User: The target is an Actinomycetes HIT domain-containing protein, and the binder is a nanobody, numbered sequentially along its chain.

Target: MATEPSDYVKHLPIGEQIPFDADGIPGWEIFPFEGDLRVKKLEPPVLPEPARNGAPGGTPCQPCSWQDSDYIWTDEHWRLRTFPEASIPALVMLEPREHCDLADLPAERAAELGALFQRVERAILTLGGIARVHVARYGDGGDHLHWWFSARPEGMLQMRGSCLLIWEDVLPKVEAERWAATNRTIAAAMAADGGSAHV

Starting nanobody: QVQLVESGGGLVRPGGSLRLSCAASGSSISRYDLGWYRQAPGKQRELVARISINDKTDYADSVKGRFTISRDNAKNAVYLQMNSLKPEDTAVYYCNAERDYIVYQNYWGQGTQVTVSS

Backbone model:
């Protein structure tokens, strides 16, 4: 439990005006906002940090309360879920069934990740029209380990890079029937190599 | 920035009913998991009920069958219908909104008192 800022944090310009840099990402074509942008002032550090979902002192773990029917695909050790809607061609989250964080993932499960990541990407690529699948682990919200898989549509160079999920937040949602069909396709592709599709 | 304001608390006799409301402002609740928590004096805050963005519900064992959580995205509100109230339900009830999308967002209301007594 940290109660003092690190040396790095102590040198940050807390509460100061930070010049807007038009040559950085906010000026690039991939950044979805324009206009009179300014950099927000940094707030002071919050120490100790609030507990994450599923951590001691936090709200009860949400994935631990869900059933396999809440996921699009599951097997003995892994579950794949999505959101009720999204604005990009595919958006799924891969979780181990067991509650853990990355540092505590059992060695057997950790050894499976490389092949499993390839399997999820290939399942998404079966949709067609996908240029890249972005894979990210943030860990800032939920203590139950999860990776995001986000599909960038072929031809949309404007959606490249770290802004894909920002575009997802602002674009119109995929029509509900098409979204459901997308997730059935991904789940079926996963199930072809084991486990069970639930959609 | 989501601001949450609870209402509907009060004094009620055992066996009675109350309906708690939580009005949200600042952002739409449609992308949030919503919940009701309670805290009695000297105890830790505990989950009572939550409802996901998929409308899946989860209840504490002590309230199953008696309480019902619901959401109304159009009115930007979440509700807790509390039936068959018992003295042990006495607590301050808090509304919660959570979103784990890239980063974790977690917002709490100020609470509303529910007292169940003769």
């Amino acid at each position: 439990m940290a109660t003092e800022p690190s040396d790095y944090v102590k040198h940050l310009p807390i509460g100061e005006q930070i010049p807007f840099d038009a040559d950085g990402i906010p000026g690039w074509e991939i950044f979805p906002f324009e206009g009179d942008l300014r950099v927000k002032k940094l707030e002071p550090p919050v120490l100790p940090e609030p507990a994450r979902n599923g951590a001691p002192g936090g709200t009860p773990c949400q994935p631990c309360s869900w059933q396999d029917s809440d996921y699009i695909w599951t097997d003995e050790h892994w579950r794949l879920r999505t959101f009720p809607e999204a604005s990009i061609p595919a958006l799924v989250m891969l979780e181990p069934r067991e509650h853990c964080d990355l540092a505590d993932l059992p060695a057997e499960r950790a050894a499976e990740l490389g092949a499993l990541f390839q399997r999820v990407e290939r399942a998404i690529l079966t949709l067609g029209g996908i240029a890249r699948v972005h894979v990210a682990r943030y860990g800032d919200g939920g203590d139950h380990l999860h990776w995001w898989f986000s599909a960038r549509p072929e031809g949309m160079l404007q959606m490249r890079g770290s802004c894909l999920l920002i575009w997802e937040d602002v674009l119109p949602k995929v029509e509900a029937e098409r979204w459901a069909a997308t997730n059935r396709t991904i789940a079926a592709a996963m199930a072809a190599d084991g486990g069970s599709a639930h959609v | 920035q989501v601001q949450l304001v609870e209402s509907g608390g009060g004094l009620v006799r055992p066996g009675g009913s109350l309906r708690l409301s939580c009005a949200a402002s600042g952002s739409s609740i449609s992308r949030y998991d919503l919940g009701w928590y309670r805290q009695a004096p000297g105890k830790q805050r505990e989950l009572v009920a939550r409802i996901s963005i998929n409308d899946k519900t989860d209840y504490a064992d002590s309230v199953k069958g008696r309480f019902t959580i619901s959401r109304d995205n159009a009115k930007n509100a979440v509700y807790l219908q509390m039936n068959s109230l018992k003295p042990e339900d006495t607590a301050v009830y808090y509304c919660n909104a959570e979103r784990d999308y890239i980063v974790y967002q977690n917002y709490w209301g100020q609470g509303t008192q529910v007292t169940v007594s003769s």

Advisor: Every structure and binding outcome here is a model's prediction, not a measurement.

User: With N54L, Y101G, V103I and Y104D, would the nanobody hold the target more firmly?

Advisor: No, it is predicted to hold far less firmly, so the starting design remains the parent, the best so far. In the parent's CDR3, Y101 rests against target W148 and L165 and hydrogen-bonds to E168, while Y104 lies against target N53 and G141. Removing both rings probably strips away much of that support, but no reliable pose emerges to show it.

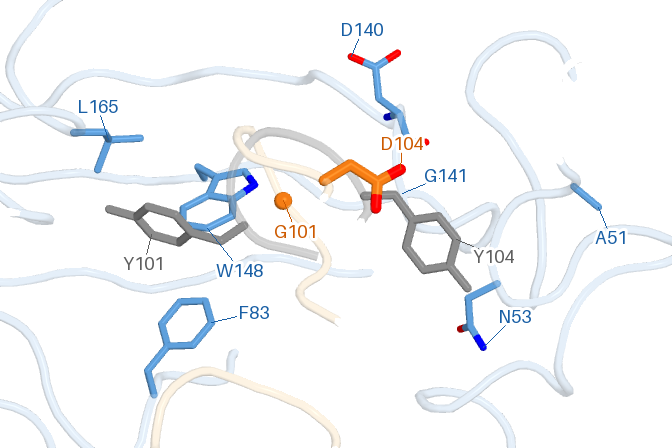
Y101G and Y104D near target N53, G141, W148 and L165, with old side chains gray, new ones orange and target residues blue. Only one of the repeated predictions is pictured each time, with dashes for its possible hydrogen bonds; a bond that most other predictions lack is treated as absent in the text.

User: What does Y101L alone do to predicted binding?

Advisor: Decline, and a large one. The binder's placement becomes uncertain. Leucine is hydrophobic but lacks tyrosine's flat ring and its hydroxyl for bonding to target E168, which suggests that hydrophobicity alone is not enough here.

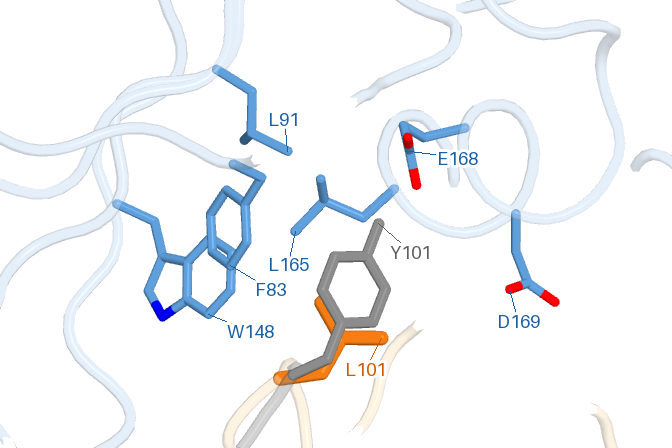
Y101L among target F83, L91, W148, L165 and E168.

User: Is I53F with Y104F predicted to strengthen or weaken binding?

Advisor: To weaken it. In the parent, CDR2's I53 sits against target F83 and P84, and Y104 hydrogen-bonds to target T59. Phenylalanine may crowd the first site and removes the hydroxyl at the second, but without a trustworthy pose neither explanation is established.

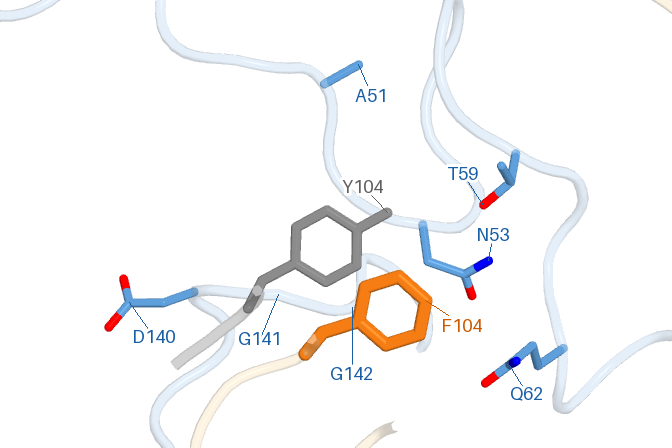
Y104F near target N53, T59 and G141.

User: Does I102P with N106R help, hurt or make no difference?

Advisor: It helps predicted binding, and this design becomes the parent. In CDR3, N106 has no stable contact, whereas the longer R106 hydrogen-bonds to target T59 and the A51 backbone. P102 gives up isoleucine's packing against target Y138 and L165.

Nearby, binder D100 trades contacts with target G141 and G142 for a salt bridge to R81, and binder Y101 gains packing against target F83 and L91. Proline may reshape the loop while arginine anchors it, though their contributions cannot be separated here.

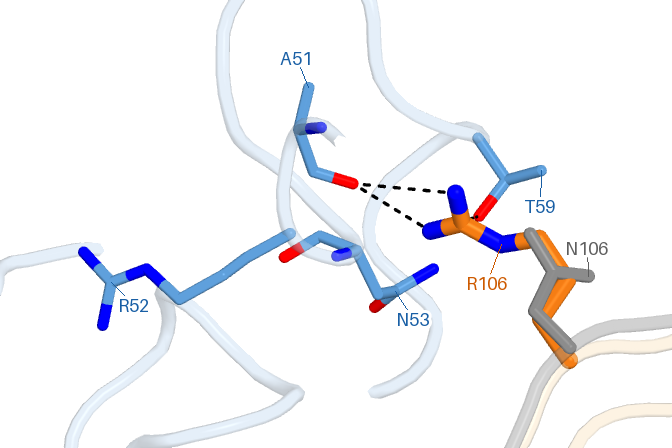
N106R beside target A51, R52, N53 and T59.

User: Does a design with V103E and R106W bind more tightly or more loosely than this new parent?

Advisor: More loosely, the model predicts. Tryptophan leans on target P50 but gives up arginine's hydrogen bonds to A51 and T59, a plausible cost. Binder position 103 makes no lasting contact as either residue, so the contacts say nothing about its share.

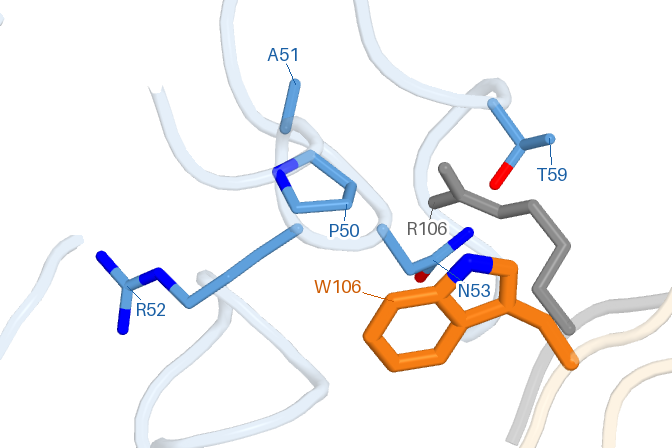
R106W near target P50, A51 and T59.

User: Does N54Q raise binding?

Advisor: It doesn't; predicted binding is about flat, and the parent stays. N54 in CDR2 only grazes target P84. The longer glutamine settles against that proline, apparently adding too little to matter.

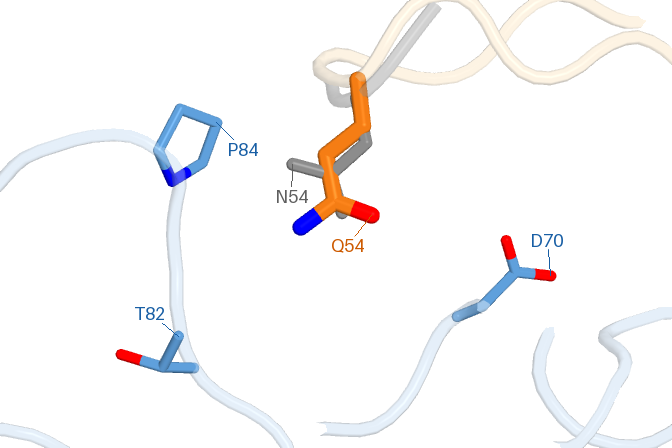
N54Q near target D70, T82 and P84.

User: Would R106Y give a firmer hold?

Advisor: No, the modelled hold is weaker. Like tryptophan, tyrosine meets target P50 and forfeits the hydrogen bonds to A51 and T59. Binder K56 also loses its packing against target D70. This lone substitution suggests that arginine's long reach and hydrogen-bond donors suit this target loop better than a ring does.

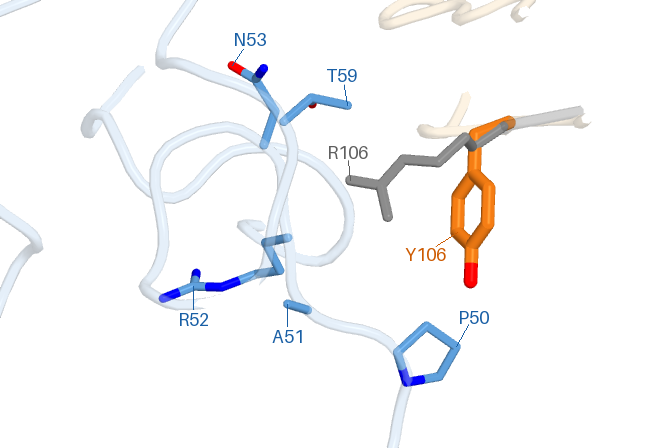
R106Y beside target P50, A51 and T59.

User: Give me a verdict on the effect of K56T.

Advisor: Improvement, as computed, so T56 joins the parent. This CDR2 position exchanges a salt bridge with target D70 for a hydrogen bond, still packing against it. Binder R50 gains a bond to the target C61 backbone, and binder D58 now meets target S65. The shorter, less flexible threonine may let the region seat more snugly, outweighing the lost charge pair.

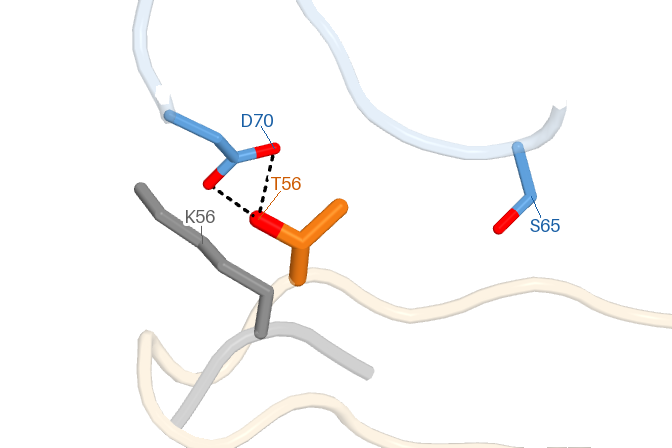
K56T beside target S65 and D70.

User: Is R50Q expected to strengthen binding or weaken it?

Advisor: To weaken it greatly. R50 in CDR2 lies along target P60 and Q62 and hydrogen-bonds to S65 and the backbone of P60 and C61. Glutamine keeps only the S65 bond, probably because it lacks the length and broad guanidinium group to span that stretch.

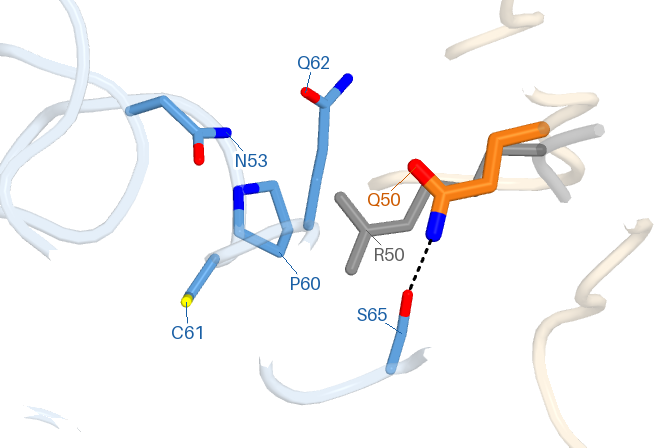
R50Q beside target P60, C61, Q62 and S65.

User: Rate Y101L with R106K: helpful, harmful or neutral?

Advisor: Very harmful to predicted binding. L101 still touches target F83, L91, W148 and E168, but the hydrogen bond to E168 disappears. K106 keeps the positive charge yet only brushes target A51 and T59. Binder R31 and R99 gain salt bridges to target D169 without rescuing the design. Preserving hydrophobicity and charge seems a poor substitute for specific hydrogen bonds.

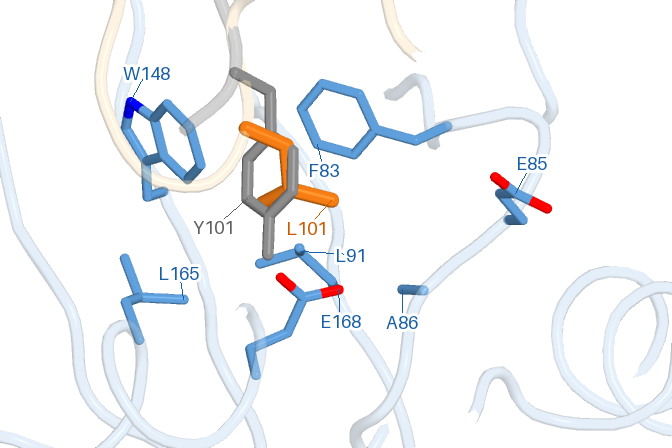
Y101L among target F83, L91, W148 and E168.

User: With R31S, R50T, T56P and Y104K, is binding tighter or looser than the parent's?

Advisor: Far looser in the prediction, with no dependable pose. The substitutions remove the side chains behind R31's salt bridge from CDR1 to target E85, R50's bonds to the target backbone, T56's bond to target D70 and Y104's packing on target N53 and G141. Given R50Q, losing R50 is a likely contributor, though it is not isolated here.

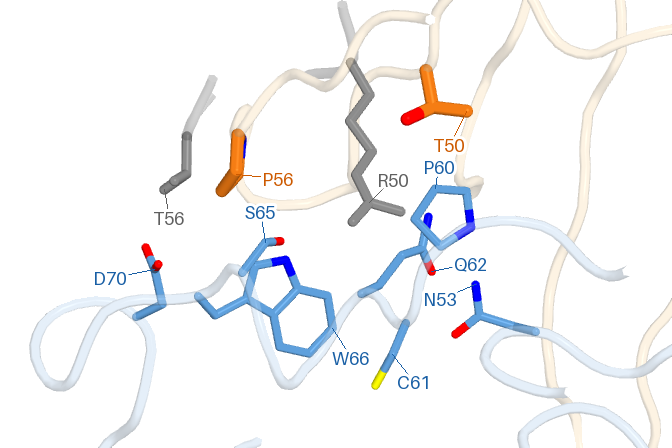
R50T and T56P near target P60, C61, Q62, S65 and D70.

User: Say whether E98S with D100V raises binding.

Advisor: It doesn't; it sharply lowers predicted binding. In the parent's CDR3, E98 hydrogen-bonds to target T59 and D100 pairs with target R81. Serine may be too short for the first role, and valine cannot form a salt bridge. The model finds no convincing placement, so the new contacts are unknown.

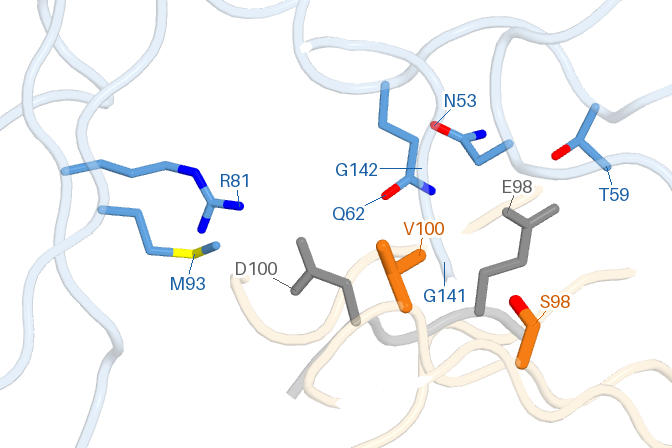
E98S and D100V near target T59, Q62, R81 and M93.

User: Now that the parent carries T56, would N54Q make it hold more firmly?

Advisor: No, it is predicted to hold about as firmly as before, so N54 stays. Asparagine skims target D70 and P84, while glutamine packs against D70 and hydrogen-bonds to its backbone. The contacts don't explain why that brings no clear gain.

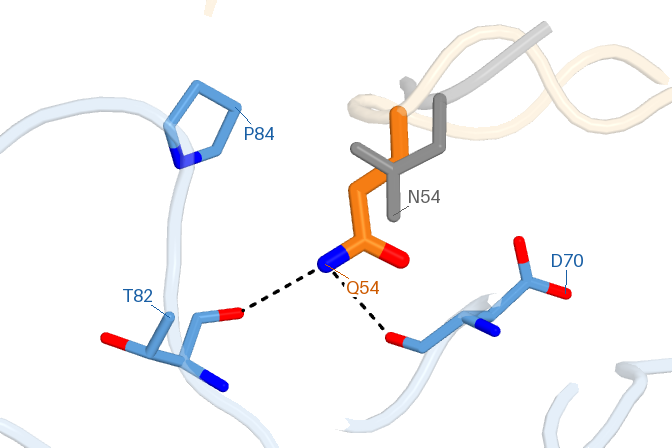
N54Q with target D70, T82 and P84.

User: What verdict describes N54L, T56K, P102I and R106N together?

Advisor: Decline, a steep one by prediction. This amounts to the starting sequence plus L54, which rests on target P84. K56 regains its salt bridge to target D70 and I102 touches target L165, but N106 hardly reaches target T59 and makes no bond to A51. Undoing the earlier gains probably explains much of the drop.

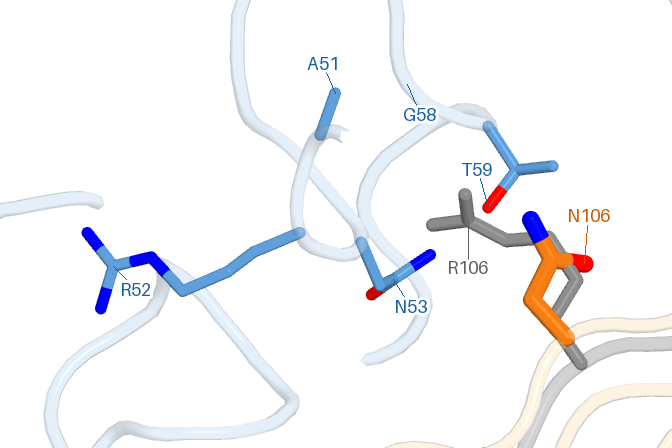
R106N near target A51, N53 and T59.

User: Are D33S, S52A, I53T and N54Q predicted to strengthen or weaken binding?

Advisor: To strengthen it, and all are carried into the parent. In CDR1, S33 hydrogen-bonds to target Q62, where aspartate only packs. In CDR2, A52 sits against target W66, which serine scarcely reaches, T53 keeps the contact with target P84, and Q54 turns a glancing contact with target D70 into a hydrogen bond. Since N54Q alone is neutral, the gain probably involves the other substitutions or their combination.

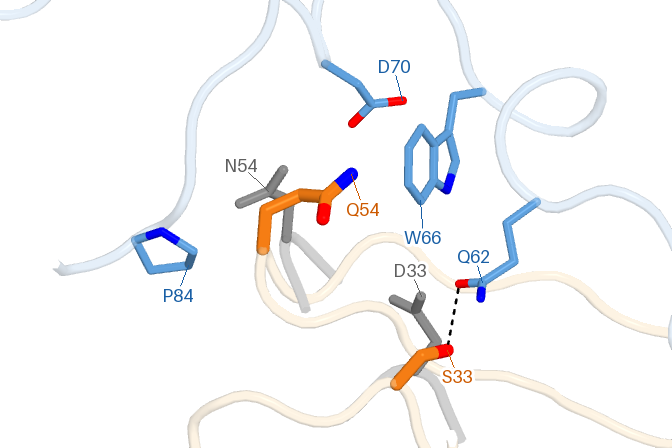
N54Q and D33S with target Q62, W66, D70 and P84.

User: Do R31I, A52Y, Q54N and D58T help, hurt or change nothing?

Advisor: They hurt predicted binding badly, leaving no credible pose, and the parent stands. Isoleucine cannot keep R31's salt bridge, now with target E168. Tyrosine may be too bulky where A52 meets target W66, and N54 may fall short of target D70. Binder D58 has only a faint contact with target S65 to lose. No one substitution can be blamed.

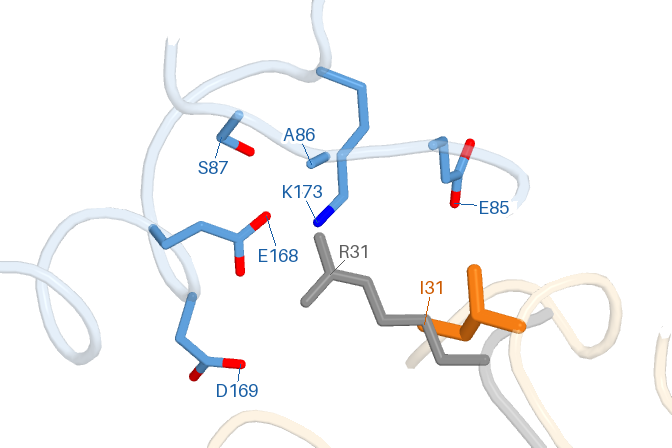
R31I near target E85, E168, D169 and K173.

User: Which design is best overall?

Advisor: The one carrying D33S, S52A, I53T, N54Q, K56T, I102P and N106R, which is predicted to bind far better than the start, with a confidently modelled interface.

Final nanobody: QVQLVESGGGLVRPGGSLRLSCAASGSSISRYSLGWYRQAPGKQRELVARIATQDTTDYADSVKGRFTISRDNAKNAVYLQMNSLKPEDTAVYYCNAERDYPVYQRYWGQGTQVTVSS

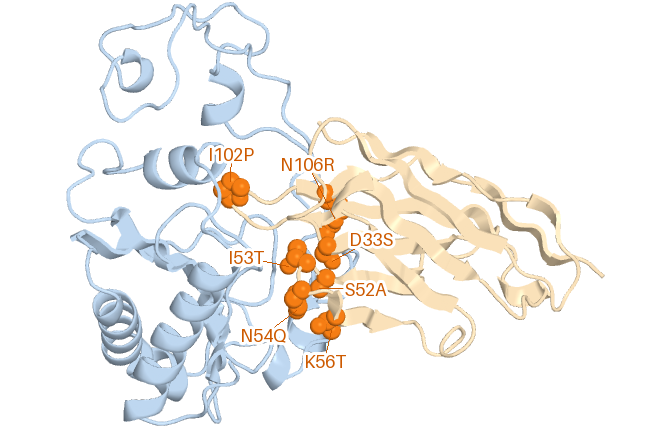
The whole final complex, with the target pale blue, the binder pale orange and side chains that differ from the start as orange spheres.

User: What does this target want from a binder?

Advisor: The predictions most clearly favor tyrosine at binder 101, packing among target F83, L91, W148 and L165 while bonding to E168, and arginines at binder 50 and 106, reaching the target backbone at P60 and A51. They also prefer threonine to lysine at 56, facing target D70.

With less certainty, since the evidence comes from combined substitutions, they favor acidic residues at 98 and 100 for target T59 and R81, proline at 102, tyrosine at 104, and small side chains at 33, 52 and 53 against target Q62, W66 and P84. Binder position 54 accepts asparagine or glutamine.

The predictions argue against leucine at 101, shorter replacements for R50 and aromatic rings at 106, all of which sacrifice hydrogen bonds that packing alone does not appear to replace.